User: What are the target and the starting design, and how do they fit together?

Reply: The target is the GATase cobBQ-type domain of cobyric acid synthase from Anoxybacillus flavithermus: AIDVAVIRYPRISNFTDIDPFFAEPDCSVRFVSDASSLGEPDILILPGSKNTIEDVYFLTETGLFSSIQRLYERTNVTMIGICGGYQMLGECIKDPFHVETPLDAVAGLSLLPIETTLACEKTTVLSEGTLVYKNEMFDVKGYEIHMGRSIVKQGEPLILLSGKTDGCKTKDERVIGTYMHDLFHNDMF

The starting design is a 63-residue minibinder: RQERIRRMMAEMDRYLQRRLDDFIAELEAQGGGEDAEEELADFEEQLGQERFIYLIVLMIILN

All structures and binding effects here are computational predictions, not measurements. The binder's first helix lies against the target's Phe21, Phe138 and Phe184. Its second sets Phe52, Ile53, Ile56 and Ile60 against largely hydrophobic target strands.

User: The first mutant changes binder leucine 55 to phenylalanine and asparagine 63 to alanine. The originals touch the target's Phe138 and Glu136, respectively. Help, hindrance or neither?

Reply: Neither, by prediction. Phe55 adds the target's Val140, and Ala63 moves to its Tyr133. The starting design remains the running best.

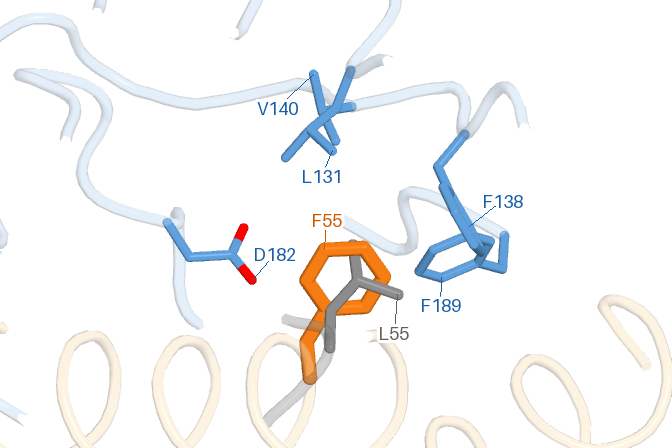
Leucine 55 to phenylalanine near the target's Phe138 and Val140, with the old side chain gray, the new one orange and target residues blue. Each close-up shows one of several predicted models, with close polar atoms joined by dashes; only those that persist from model to model count as bonds in the text.

User: Are aspartate 13 to glutamate and arginine 14 to glutamate tolerated together? Asp13 grazes the target's Phe184, while Arg14 has no stable partner.

Reply: Yes, with predicted affinity unchanged. Glu13 rests against the target's Phe184 and Glu14 stays free, so both positions seem peripheral.

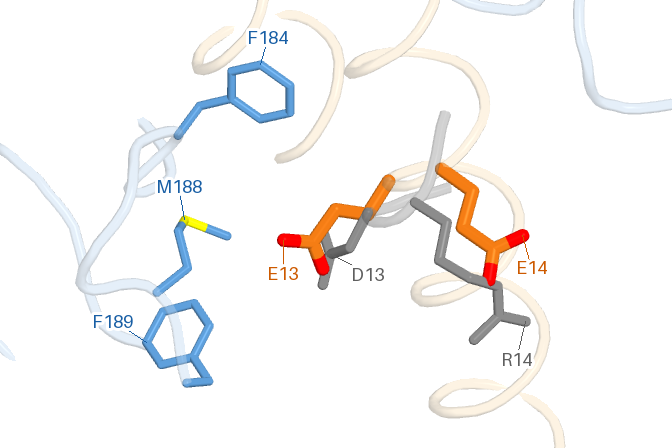
Aspartate 13 to glutamate and arginine 14 to glutamate, with the target's Phe184, Met188 and Phe189.

User: Ile56 sits against the target's Ile80 and Leu131. Gain, loss or no change from isoleucine 56 to leucine?

Reply: A predicted gain, making this the running best. Leu56 keeps those partners and reaches the target's Ile176. Leucine branches farther from the backbone, which probably suits both this hydrophobic pocket and the helix.

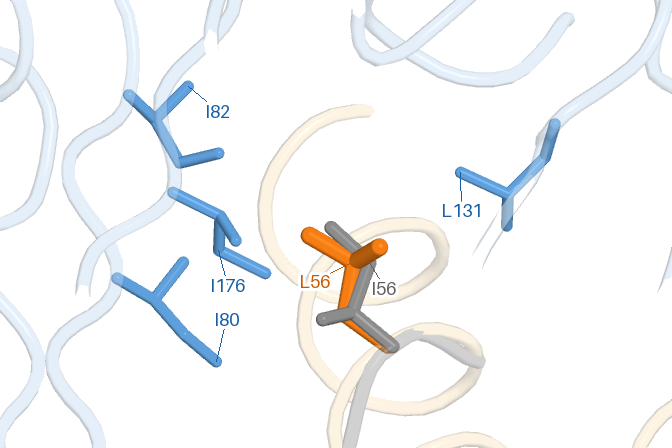
Isoleucine 56 to leucine among the target's Ile80, Leu131 and Ile176.

User: Is glutamine 49 to glutamate likely to hurt? Gln49 touches the target's Pro47, Ile82 and His181 and hydrogen-bonds to its Gly48 backbone.

Reply: No, the modelled interaction stays about the same. Glu49 loses the target's His181 but keeps the hydrogen bond, plausibly because its shape is so similar. It is not adopted.

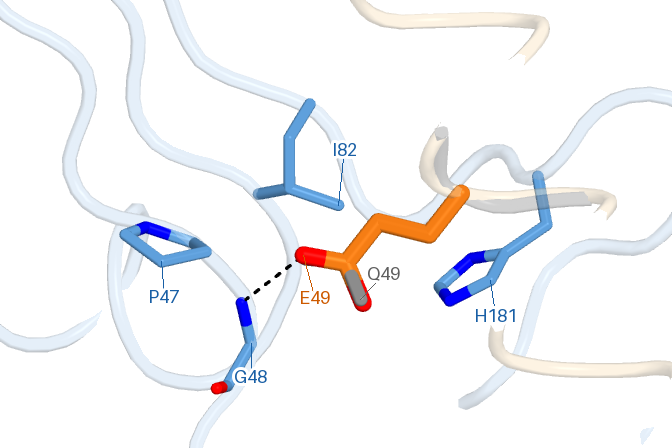
Glutamine 49 to glutamate beside the target's Pro47, Gly48, Ile82 and His181.

User: What is the verdict on glutamine 2 to asparagine, glutamate 50 to methionine and valine 57 to isoleucine? On the target, Gln2 meets Met137 and Phe138, Glu50 touches Phe15 and hydrogen-bonds to Thr16, and Val57 touches Phe22.

Reply: No predicted help or hindrance. Asn2 keeps its partners, Met50 trades the hydrogen bonding for the target's Ile18, and Ile57 adds its Ile43. Gains and losses may cancel.

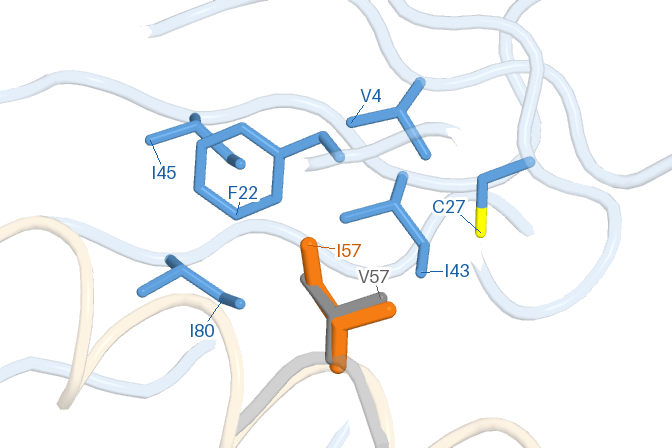
Valine 57 to isoleucine near the target's Phe22 and Ile43.

User: Leu40 touches the target's Phe189, and Glu44 hydrogen-bonds to its Asn186 backbone. Does affinity survive leucine 40 to valine with glutamate 44 to glutamine?

Reply: Yes, computed affinity holds. Neither new residue keeps a lasting target contact, so the old ones probably contribute little.

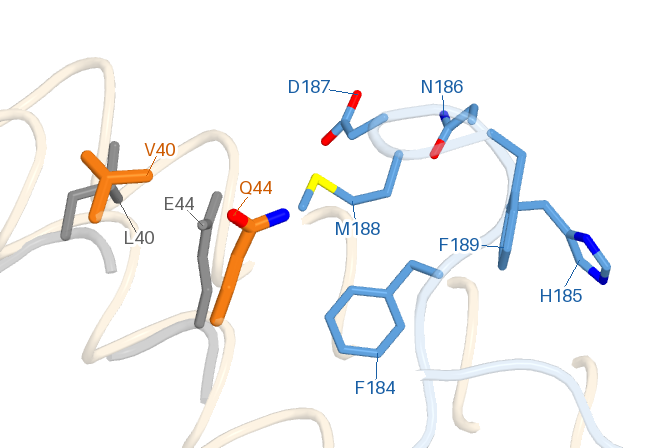
Leucine 40 to valine and glutamate 44 to glutamine near the target's Asn186 and Phe189.

User: Take tyrosine 15 to leucine, arginine 19 to histidine and phenylalanine 52 to valine. On the target, Tyr15 touches Asp17, Ile18 and Phe21, Arg19 brushes Thr16 and Asp17, and Phe52 meets Val140, Ile159, Thr178, Met180 and Asp182. Gain, loss or no change?

Reply: No change is predicted. Leu15 retains only the target's Phe21 and Val52 only its Asp182, while His19 skims its Asp17. The contacts don't explain why shedding so much packing costs nothing evident.

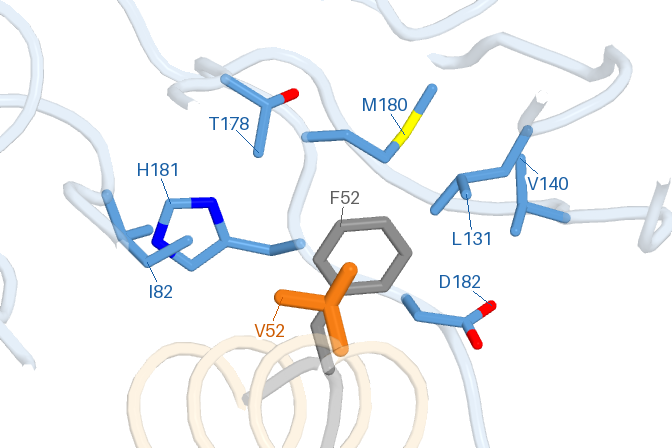
Phenylalanine 52 to valine near the target's Val140, Met180 and Asp182.

User: Would arginine 19 to phenylalanine, glutamate 50 to aspartate and arginine 51 to isoleucine hurt? Arg19 hardly engages, Glu50 contacts the target's Phe15 and Thr16, and Arg51 forms a salt bridge with its Asp182.

Reply: No, predicted binding stays level. Phe19 finds the target's Ile18, Asp50 keeps only its Phe15, and Ile51 lies against its Asp182 and Phe184. New packing may offset the lost polar bonds.

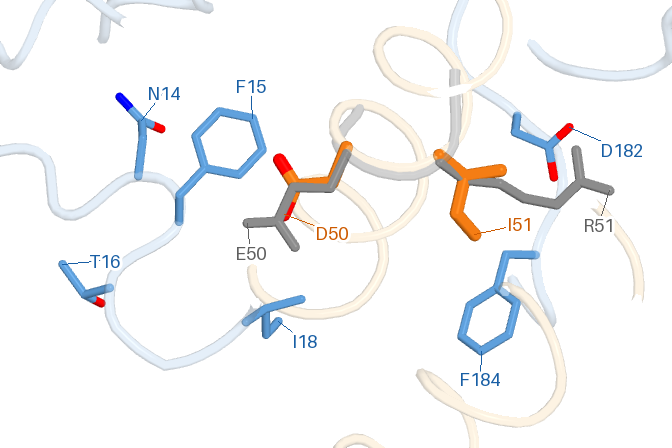
Glutamate 50 to aspartate and arginine 51 to isoleucine, with the target's Phe15, Thr16, Asp182 and Phe184.

User: Do glutamate 11 to arginine, glutamate 50 to methionine and leucine 55 to proline help, hinder or neither? On the target, Glu11 sits near the like-charged Glu24, Glu50 meets Phe15 and Thr16, and Leu55 touches Leu131 and Phe138.

Reply: They are predicted to hinder, so the running best stands. Arg11 pairs with the target's Glu24 and Met50 adds its Ile18, but the binder shifts. Pro55 lands by the target's Met188 and Phe189, and the first helix loses contacts with its Phe138. Proline disrupts helices, making it the likeliest cause, though it is not tested alone.

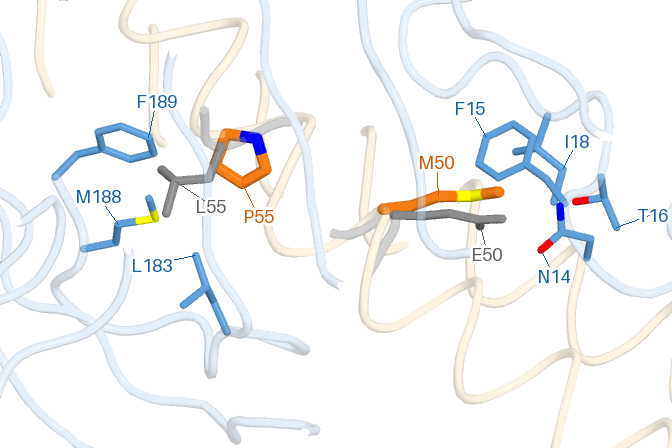
Glutamate 50 to methionine and leucine 55 to proline, with the target's Phe15, Ile18, Met188 and Phe189.

User: Are tyrosine 15 to phenylalanine, tyrosine 54 to isoleucine and methionine 59 to tryptophan tolerated? On the target, the tyrosines hydrogen-bond to the backbones of Asp17 and Phe21, respectively, and Met59 touches Leu131 and Phe138.

Reply: No, predicted affinity is lost. Both hydrogen bonds go, Ile54 exchanges the target's Phe21 for its Ile18, and Trp59 spreads onto its Tyr133, Glu136 and Met137. Since Leu15 also lacks that bond without evident cost, position 54 or 59 seems more likely responsible.

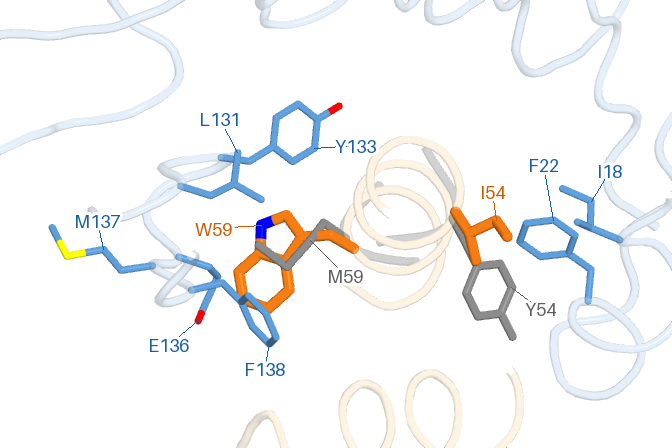
Tyrosine 54 to isoleucine and methionine 59 to tryptophan, with the target's Ile18, Phe22, Tyr133 and Phe138.

User: Met12 rests on the target's Ile18 and Phe21. Gain, loss or no change from methionine 12 to glutamine?

Reply: No computed change. Gln12 only brushes the target's Pro20, Phe21 and Phe22, suggesting that methionine's packing is dispensable.

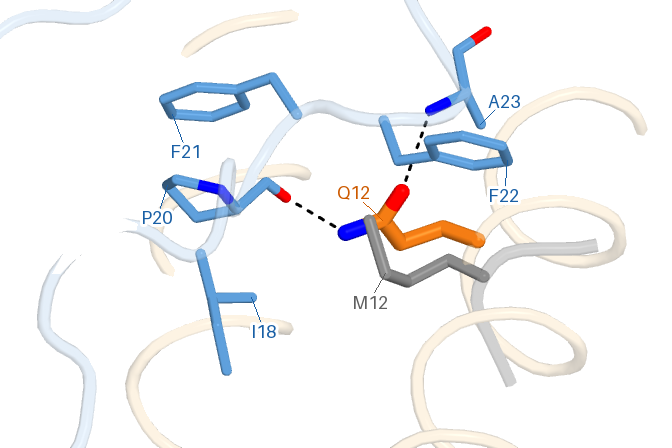
Methionine 12 to glutamine near the target's Ile18, Pro20 and Phe21.

User: Gln2 hydrogen-bonds to the target's Met137 backbone and touches its Phe138. Is glutamine 2 to valine likely to hurt?

Reply: No, binding is expected to stay similar. Val2 keeps only the target's Phe138, so the hydrogen bond appears optional.

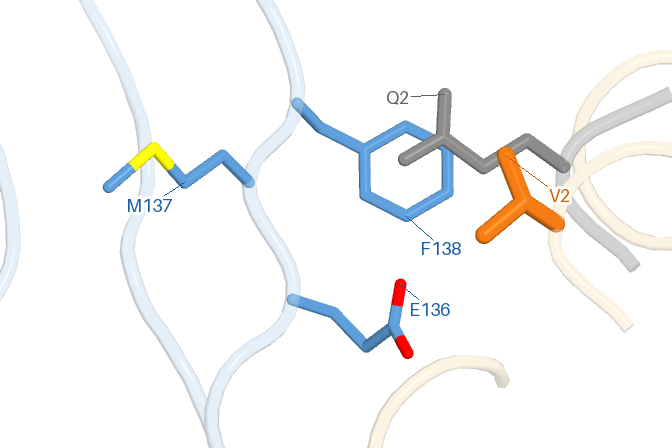
Glutamine 2 to valine beside the target's Met137 and Phe138.

User: And your verdict on tyrosine 15 to histidine? Tyr15 contacts the target's Asp17, Ile18 and Phe21.

Reply: Neither help nor hindrance is predicted. His15 keeps just the target's Phe21, as Leu15 does, which may be enough.

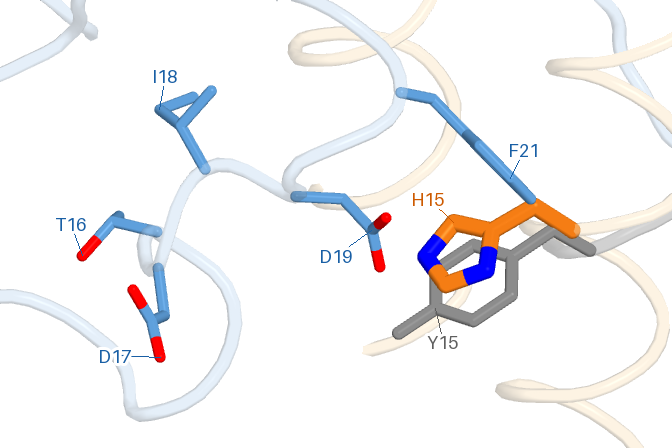
Tyrosine 15 to histidine near the target's Asp17, Ile18 and Phe21.

User: Is leucine 20 to methionine tolerated? Leu20 touches the target's Phe184 and Asn186.

Reply: Yes, with modelled affinity unchanged. Met20 keeps the target's Phe184, which probably suits either hydrophobic side chain. The Leu56 mutant is still the running best.

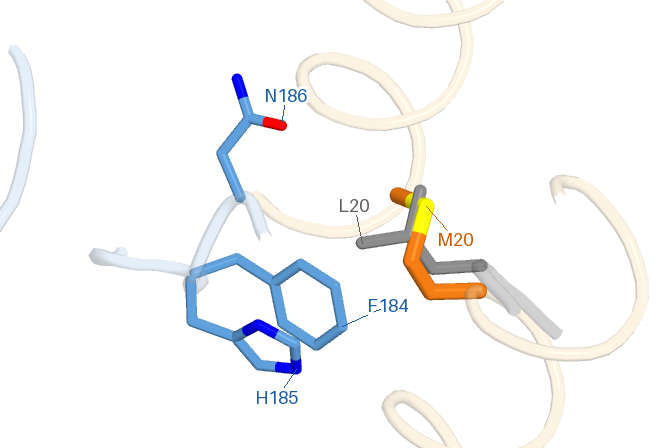
Leucine 20 to methionine beside the target's Phe184 and Asn186.

User: Gain, loss or no change from glycine 48 to alanine with phenylalanine 52 to methionine? The binder's Gly48 makes a backbone hydrogen bond with the target's Asp182, and Phe52 lies among target residues including Val140, Ile159 and Met180.

Reply: A predicted gain, and both substitutions join the running best. Ala48 keeps the bond and adds the target's His181, while Met52 retains only its Asp182. The binder's Arg51 also reaches the target's Leu183 and Phe184. Alanine may steady the helix and flexible methionine may ease the fit, but their effects cannot be separated.

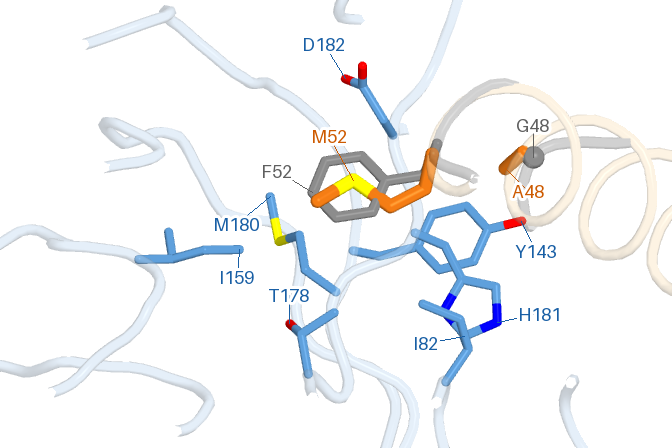
Glycine 48 to alanine and phenylalanine 52 to methionine near the target's Met180, His181 and Asp182.

User: Would glutamine 49 to glutamate with arginine 51 to alanine hurt? Gln49 now contacts the target's Gly48 and Ile82, and Arg51 pairs with its Asp182 and touches its Leu183 and Phe184.

Reply: No, the predicted interaction holds. Glu49 adds the target's Pro47 and His181, while Ala51 merely touches its Asp182. The salt bridge again looks expendable.

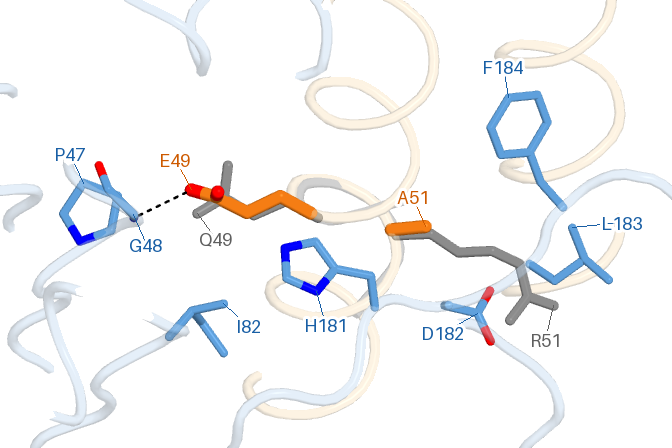
Glutamine 49 to glutamate and arginine 51 to alanine, with the target's Pro47, His181 and Asp182.

User: Does glutamine 49 to glutamate alone help or hinder this running best, where Gln49 meets the target's Gly48 and Ile82?

Reply: Neither, in the prediction. Glu49 adds the target's His181, but the binder's Ala48 loses its backbone hydrogen bond, perhaps an even trade.

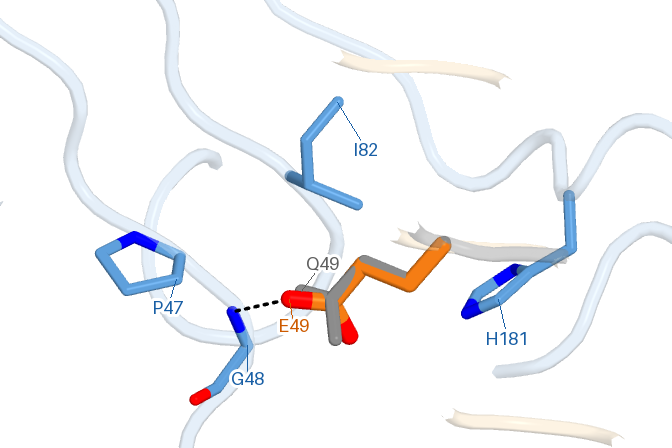
Glutamine 49 to glutamate near the target's Gly48, Ile82 and His181.

User: Are arginine 1 to serine, glutamate 44 to isoleucine and glutamine 49 to glutamate tolerated together? Arg1 has no stable partner, Glu44 touches the target's Phe189, and Gln49 meets its Gly48 and Ile82.

Reply: Yes, and predicted affinity even improves, so all three carry forward. Ser1 stays free, Ile44 meets the target's Met188, and Glu49 adds its His181. Glu49 alone is neutral, so hydrophobic packing by Ile44 is a plausible contributor, though no mutant isolates it.

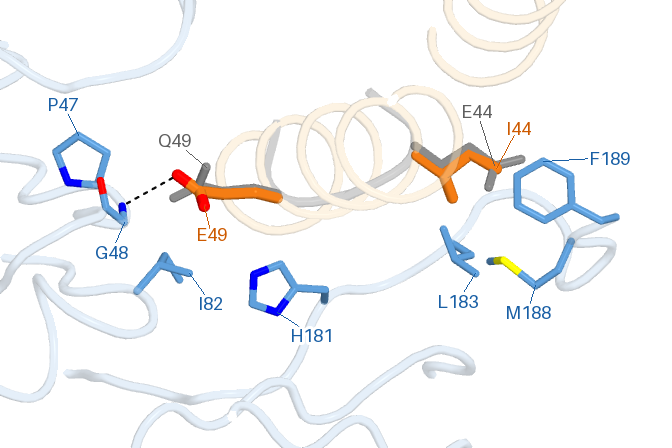
Glutamate 44 to isoleucine and glutamine 49 to glutamate, with the target's His181, Met188 and Phe189.

User: Which design is best overall?

Reply: That last mutant, with a confidently modelled interface and far better predicted binding than the start: SQERIRRMMAEMDRYLQRRLDDFIAELEAQGGGEDAEEELADFIEQLAEERMIYLLVLMIILN

It carries Ser1, Ile44, Ala48, Glu49, Met52 and Leu56.

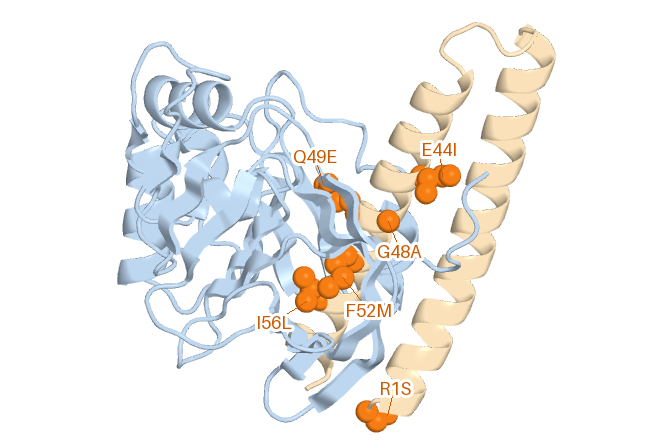
The final complex, with the target pale blue, the binder pale orange and side chains that differ from the start as orange spheres.

User: What does this target want from a binder?

Reply: The predictions favor an unbroken second helix with a hydrophobic face. The clearest preference is leucine at binder position 56, against the target's Ile80, Leu131 and Ile176. The binder's Ile53, Ile60 and Ile61 extend that face, although they are never varied. Ala48 with Met52 is favored beside the target's Met180 to Asp182, as is Ile44 by its Met188, in combination with Ser1 and Glu49.

Binder positions 2, 12, 15, 20 and 51 accept the changes in most mutants that include them, and their hydrogen bonds or salt bridges seem optional. The predictions argue against proline at 55 and against replacing Tyr54 and Met59 together with isoleucine and tryptophan, though both warnings come from combined substitutions. Extra contacts alone do not guarantee better predicted binding.